# Editing a minibinder against a cyanobacterial GIY-YIG protein

The target was a GIY-YIG domain-containing protein from Cyanophyceae: MTSGIYIMTNKSNGNRYVGYSENIEVSYAENIRQLKEGTFGKKFESLVRDFETFGENAFICGVLEVTANDSSLMEKRSKYWKDLIQSEYNQHSS

The starting design was a 71-residue minibinder: QREAEFRQLVRDITFKLSELGQAEQSPSGFSLGEFVARYAARINGRIREYVERGPTADDLQELRDELRALA

Predicted starting complex, target first:
Amino acid sequence: MTSGIYIMTNKSNGNRYVGYSENIEVSYAENIRQLKEGTFGKKFESLVRDFETFGENAFICGVLEVTANDSSLMEKRSKYWKDLIQSEYNQHSS
Amino acid sequence: QREAEFRQLVRDITFKLSELGQAEQSPSGFSLGEFVARYAARINGRIREYVERGPTADDLQELRDELRALA
Repeated sequence: MTSGIYIMTNKSNGNRYVGYSENIEVSYAENIRQLKEGTFGKKFESLVRDFETFGENAFICGVLEVTANDSSLMEKRSKYWKDLIQSEYNQHSS
Repeated sequence: QREAEFRQLVRDITFKLSELGQAEQSPSGFSLGEFVARYAARINGRIREYVERGPTADDLQELRDELRALA
């Protein structure tokens, strides 16, 4: 069980999604399942659209940082990573 | 200018680390602990320092060398 900050990368266009979880492996598997089933959250429309376009094999998961299982810490560290790498799937520009 | 290159290097390094972690696992499995415990912790410490004080030209060269070593 690994708690911390993780990243999903679309290999076809380089776009990134940063998330955090108390169990990264479980959360990544759940994200993939929800994307396949069409039940992934609506606020991440660009990720959902790209998953449909490029398929599961375009996406790769990695760990950015292992942290203590502390939701406040994980949220702070995930914001640090989102800002640092400018993760496209986490940005809400309009 | 330097900040944009730093960001791109960090993006490249984090992608390479993701590839290495996936390549070391079975096609059906995903294990994050080994990857993080050995190499990522070292790199993340340096990146954090560079973010806090601003990366120098030497810092960027170190990151380029690390990226090449990951290849």

The site spanned the target's strands and neighbouring helices. The binder's first helix ran from target L84 and I85 past R16 to I60, its loop lay against target E25, C61 and V63, and its second helix met target L64, E65 and W81. All structures and effects on binding described here were computed, and none was measured. Each round edited the working design, meaning the best one up to that point.

## The two helices

Round 1 combined F6V, R11E and F15L, and was predicted to weaken binding greatly. Binder F6 had rested on target L84, and F15 on T9, K11 and I60. Binder R11 had hydrogen-bonded to the target backbone at G14, I85 and Q86 and paired with E88. The variant could not be placed reliably, so no single edit could be blamed.

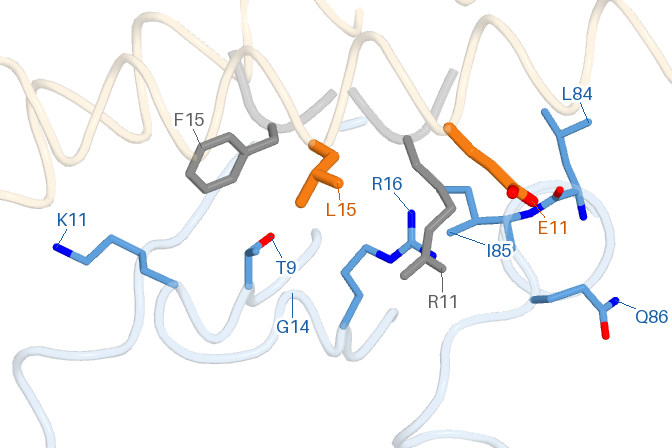
R11E and F15L near target T9, K11, R16 and I85, with old side chains gray, new ones orange and target residues blue. These views use one predicted model apiece and draw its polar contacts as dashes; the text counts only contacts that most of the models share.

In round 2, I47W underperformed in silico. Binder I47 had only grazed target Y80 and L84. The tryptophan settled against L84, but binder N44 lost its contacts with target L64 and W81, and binder F30 left C61. The bulky ring probably nudged the second helix out of position.

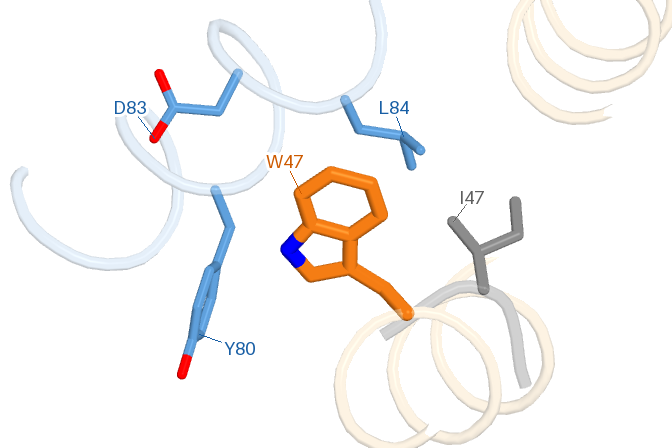
I47W beside target Y80, D83 and L84, with the old binder overlaid on the new pose.

Round 3 paired R7Y with R48M and gave a far poorer predicted binder. Binder R7 had hydrogen-bonded to the backbone of target L84, while binder R48 had formed a salt bridge with E65. With no trustworthy model of the new complex, the cause stayed unclear.

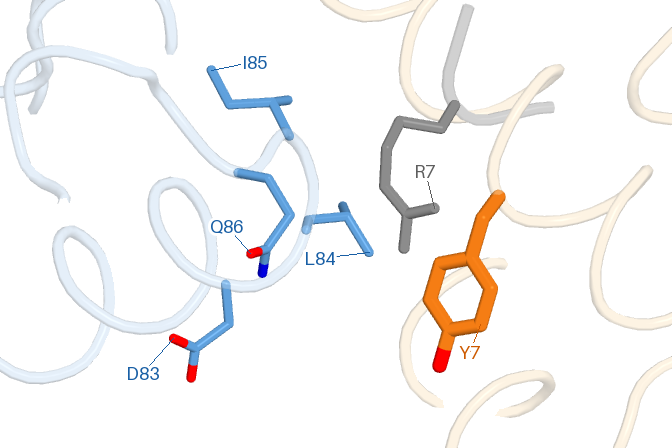
R7Y beside target L84, I85 and Q86.

T14I and Q22R, in round 4, were predicted to be damaging. Binder I14 kept target L64 and reached I7, but lacked threonine's hydrogen bond to R16. Binder R22 stayed on target I60 while bringing a positive charge near K11. Binder V10 also lost target L84, and R11 its bond to Q86. Either edit could have been responsible.

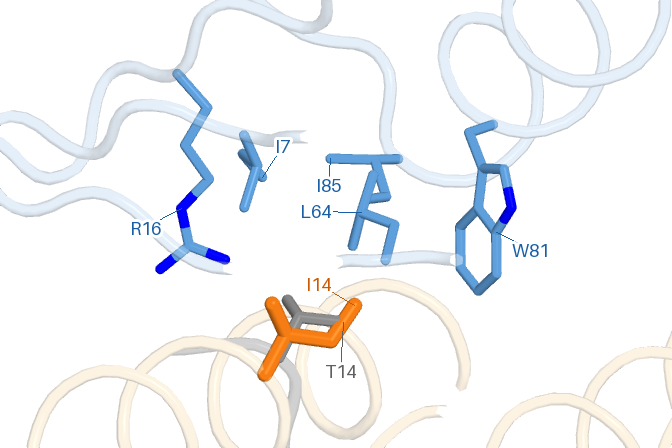
T14I among target I7, R16 and L64.

Round 5 introduced V10M and V36I, and the result was expected to be a much weaker binder. Binder V10 had sat against target L84, whereas V36 had no lasting contact. Methionine may have crowded the interface, but the variant's placement was too uncertain to tell.

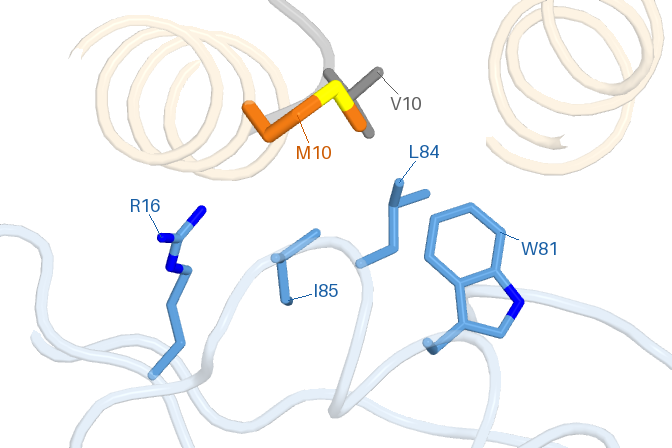
V10M near target W81, L84 and I85.

With V36L, N44R and I47E, round 6 underperformed badly in silico. Binder N44 had hydrogen-bonded to the backbone of target L64 and leaned on W81. No dependable pose emerged, though two new charges beside the target's largely nonpolar Y80, W81 and L84 could have been costly to strip of water.

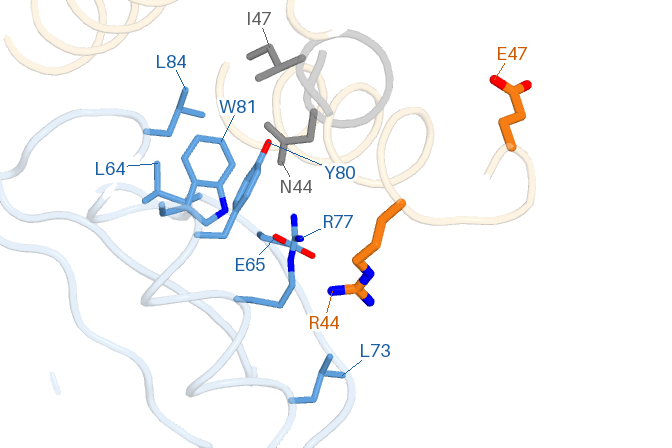
N44R and I47E near target L64, Y80, W81 and L84, with the variant overlaid on the earlier design's pose.

Round 7 tried S31M, N44T and V51I, which together were predicted to weaken binding. Binder I51 added target Y80 to its L84 contact, M31 gave up a faint touch on E25, and binder L32 lost V63. Binder T44 kept target W81 but not the bond to L64, plausibly because threonine was too short. The starting sequence remained the working design.

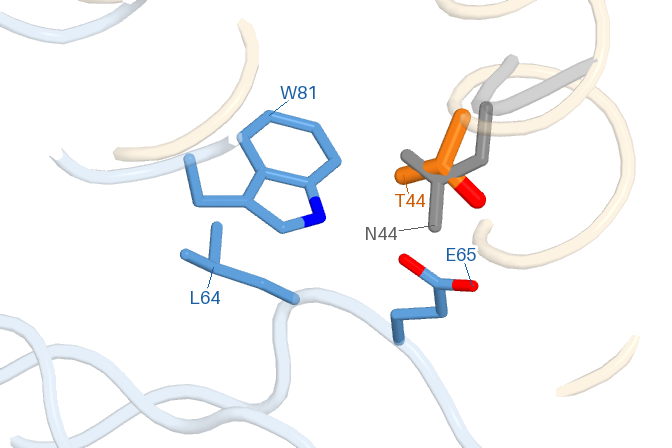
N44T beside target L64, E65 and W81.

Round 8 brought G33N, A37V and R48D, and outperformed the working design in silico. Binder R48 had paired with target E65 but sat near the like-charged R77. Aspartate instead formed a salt bridge with R77 and a hydrogen bond to Y80. Binder V37 newly reached target V66 and F30 gained G62, while binder position 33 still had no steady partner. The charge reversal was a plausible contributor, though it was not tested alone. All three edits were carried forward.

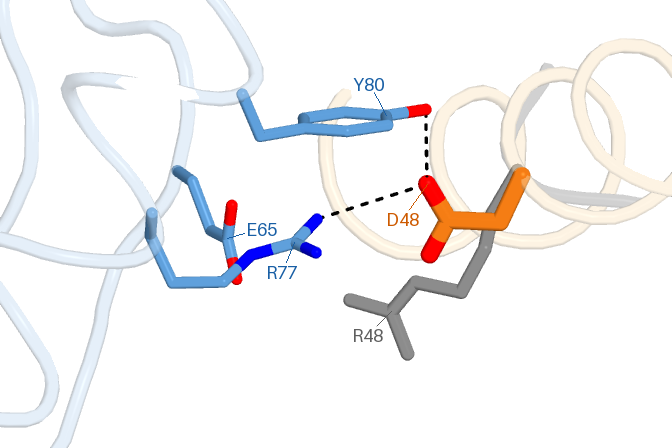
R48D among target E65, R77 and Y80.

## The first helix and the loop

V10E and F15R made round 9 a far poorer predicted binder. Both edits put charges where nonpolar binder residues had been, one against target L84 and the other beside target K11 and I60. A buried carboxylate or repulsion from the lysine might have hurt, but there was no reliable complex to inspect.

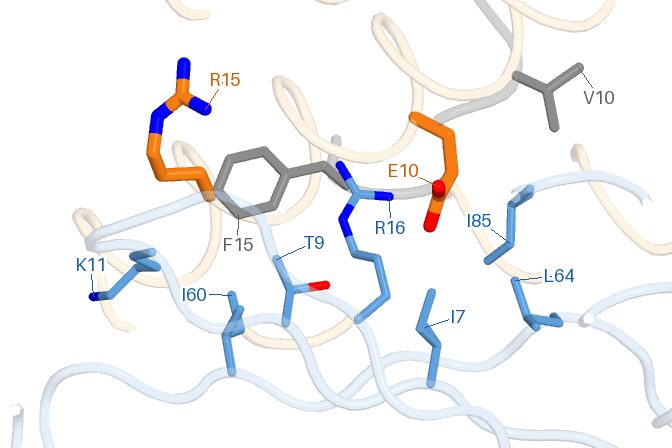
V10E and F15R near target K11, R16, I60 and I85, with the variant overlaid on the earlier design's pose.

Round 10 tested R11E alone, and it was predicted to be severely damaging. Binder R11 had lain close to the like-charged target R16, and glutamate did form a salt bridge there while keeping the backbone hydrogen bond. However, it lost the bonds to the target backbone at G14 and I85, the E88 salt bridge and the packing on R16 and I85. Binder F6 and R7 shed contacts too. Arginine's network apparently outweighed one unfavourable neighbour, and this edit might alone have accounted for round 1.

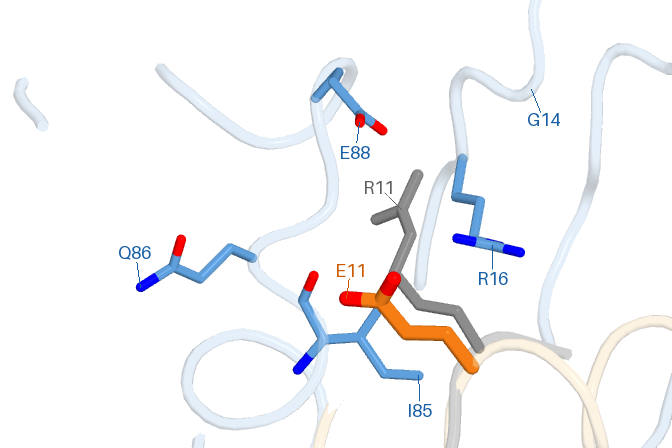
R11E among target G14, R16, I85 and E88.

In round 11, L32V was predicted to strengthen binding. Binder V32 retained leucine's contacts with target T2 and V63 and its backbone hydrogen bond to E25, and now also nestled against E25. Binder F30 gained target V63, although T14 lost its bond to R16. The shorter side chain may have let the loop sit closer. L32V joined the working design.

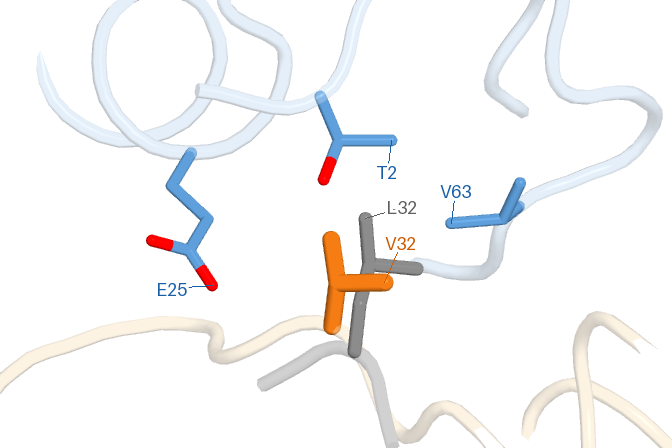
L32V beside target T2, E25 and V63.

Round 12, R7A, gave a poorer predicted binder. Binder R7 had bonded to the backbone of target L84 and lain along I85 and Q86, none of which alanine reached. Binder F6 lost target L84 and R11 lost packing on I85, while T14 gained contacts with R16 and I85. The arginine probably helped hold this end of the helix down.

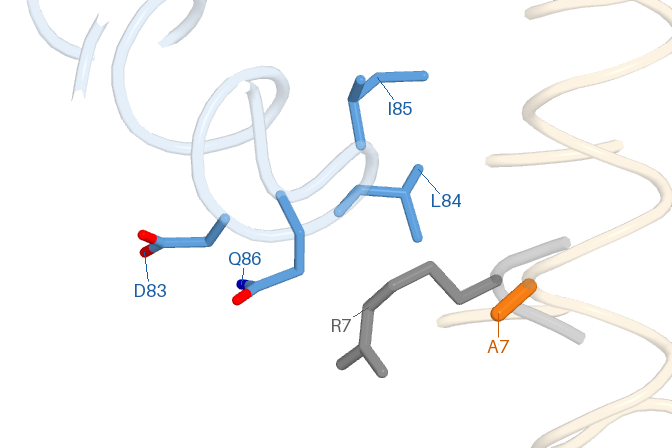
R7A near target L84, I85 and Q86.

R11I and F30P came together in round 13 and were predicted to weaken binding sharply. Binder I11 still touched target R16 and I85 but made none of arginine's polar interactions. Binder F30 had covered target I24, E25, Y28, C61, G62 and V63, of which proline kept only Y28 and C61. Binder F6 and R7 again lost contacts, as in round 10, but the two edits' shares could not be separated.

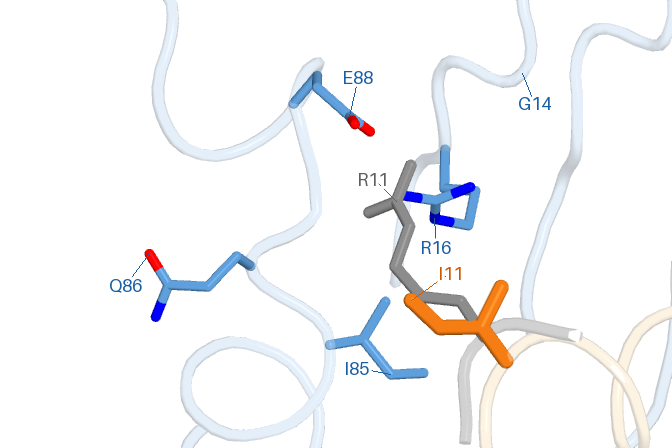
R11I among target G14, R16, I85 and E88.

In round 14, F15E was predicted to be tolerated, with little change either way. Binder E15 kept target T9, gave up K11 and I60, and formed a salt bridge with R16. The ion pair seemingly made up for the lost aromatic packing. The working design kept F15.

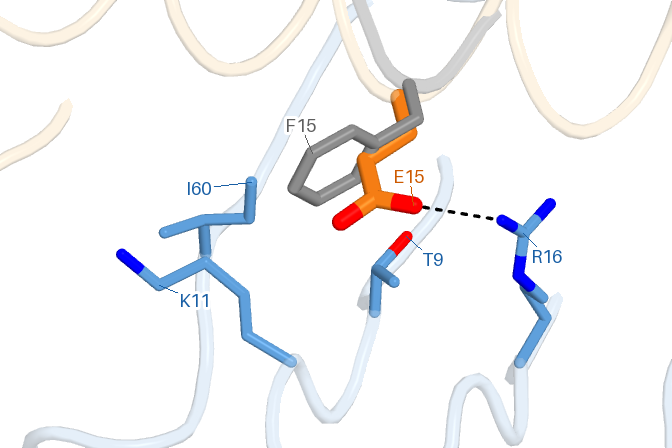
F15E beside target T9, K11, R16 and I60.

Round 15 combined R7Y, Q22V and F30R, and underperformed by a wide margin in silico. The edits replaced binder R7 at target L84, Q22 at I60, and the F30 ring spread across Y28 and the C61 to V63 strand. As with the earlier variant carrying R7Y, no convincing pose was found, which cast suspicion on the tyrosine without isolating it.

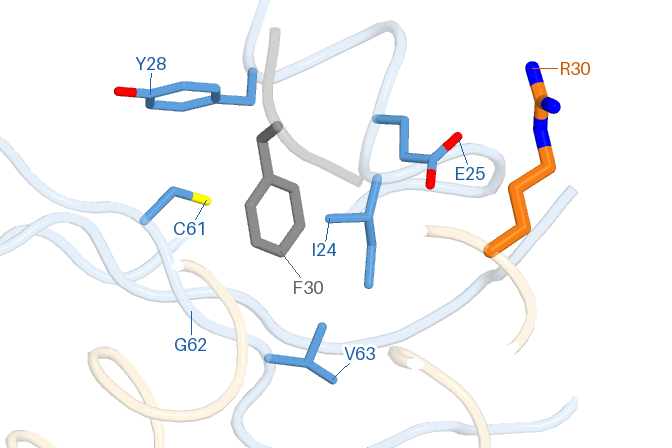
F30R near target Y28, C61 and V63, with the variant overlaid on the earlier design's pose.

## Along the target strand from I60 to L64

A40Q and E49D, in round 16, were predicted to be advantageous. Binder A40 had scarcely reached target L64, and the longer glutamine rested against it. Binder position 49 had no steady contact before or after, while F30 lost target I24 and S31 lost a hydrogen bond to E25. Filling the space beside L64 was the likelier source of the gain, though E49D could not be excluded. Both edits were kept.

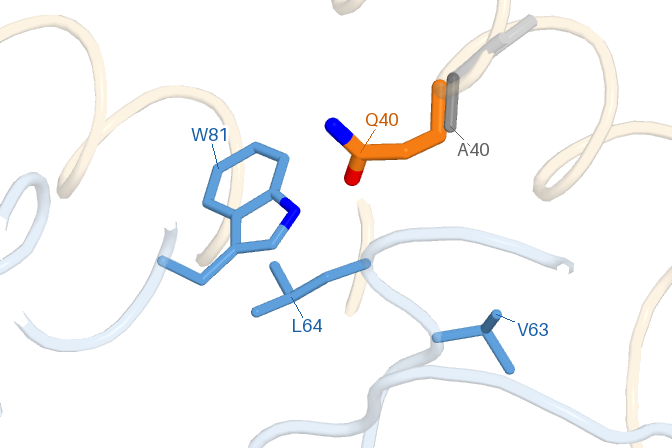
A40Q beside target V63, L64 and W81.

Round 17 made the edit Q40L, and the variant was expected to be a weaker binder. Leucine touched target V63 as well as L64, and binder F30 regained I24, but binder V37 lost a contact it had by then made with V63. These exchanges did not clearly explain the decline. Q40 stayed.

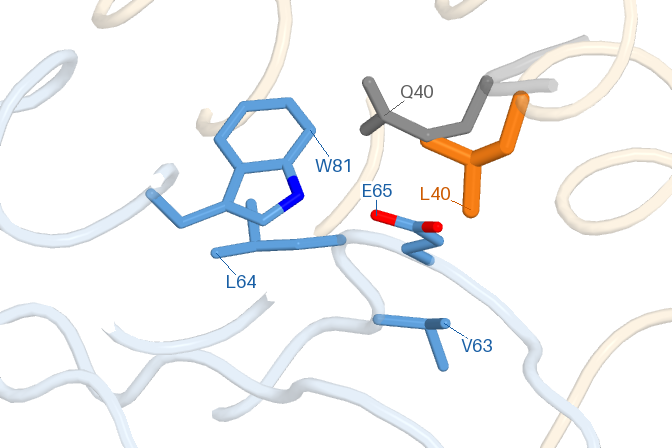
Q40L beside target V63, L64, E65 and W81.

In round 18, T14V left predicted binding about the same. Valine kept target L64 and added I7, and binder R7 gained packing on L84, but R11 lost hydrogen bonds to target G14 and R16. The changes may have cancelled out. Unlike in round 4, threonine had no bond to R16 left to lose. The edit was not adopted.

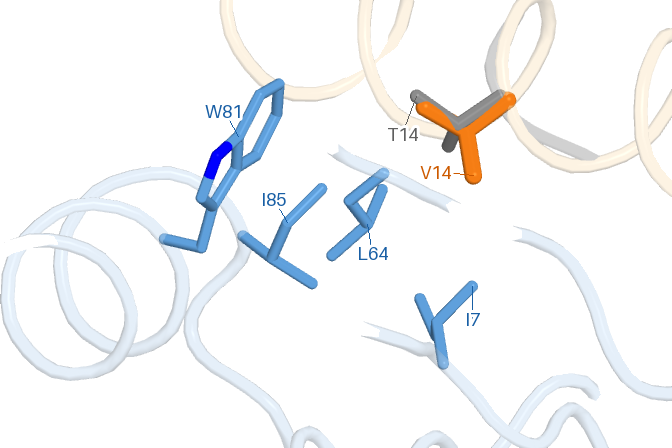
T14V among target I7, L64, W81 and I85.

Round 19 tried Q22A, which performed about level with the working design in silico. Alanine touched target I60 just as glutamine had, suggesting that the amide contributed little. Binder Q22 was retained.

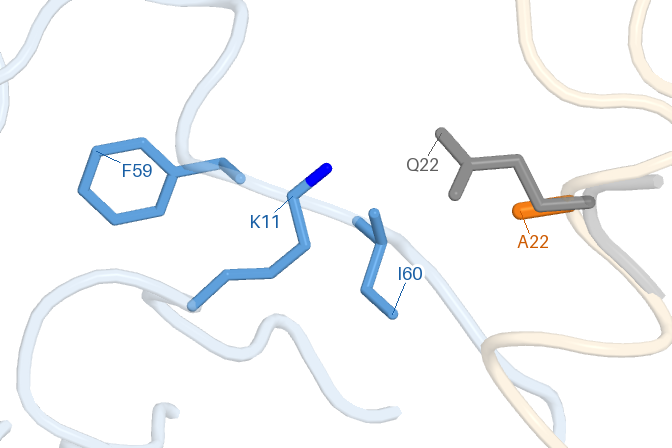
Q22A near target K11, F59 and I60.

## The interface as a whole

The best design came from round 16 and carried L32V, G33N, A37V, A40Q, R48D and E49D: QREAEFRQLVRDITFKLSELGQAEQSPSGFSVNEFVVRYQARINGRIDDYVERGPTADDLQELRDELRALA

It was a far better predicted binder than the start, and its interface was modelled with confidence.

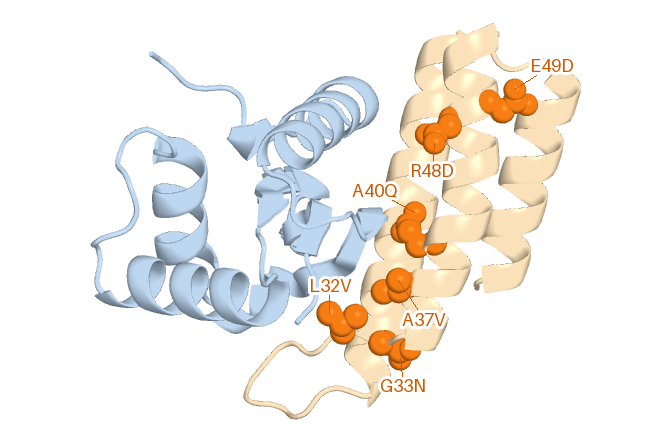
The whole final complex, with the target pale blue, the binder pale orange and side chains that differ from the start as orange spheres.

On the binder's first helix, the predictions favoured arginines at 7 and 11, long hydrogen-bond donors able to reach the target backbone around L84 to Q86, with R11 also engaging G14 and E88. Nonpolar binder F6, V10 and V51 surrounded target L84, although none was edited alone. Binder positions 14, 15 and 22 were more forgiving, accepting valine, glutamate and alanine respectively.

In the loop, the predictions favoured a compact valine at binder position 32, alongside the aromatic F30 on target Y28 and C61 to V63. On the second helix, the preferred combination was a small nonpolar V37 on target V63, glutamine over leucine at 40, the N44 amide bonded to the backbone of target L64, and an acidic D48 facing target R77 and Y80. Support for binder positions 30, 37, 44 and 48 came only from combined edits.

The predictions argued against cutting back binder R7, reversing the charge of R11 merely because target R16 lay nearby, or putting tryptophan at 47. Overall, they favoured extra packing where it left the hydrogen bonds to the target's backbone intact.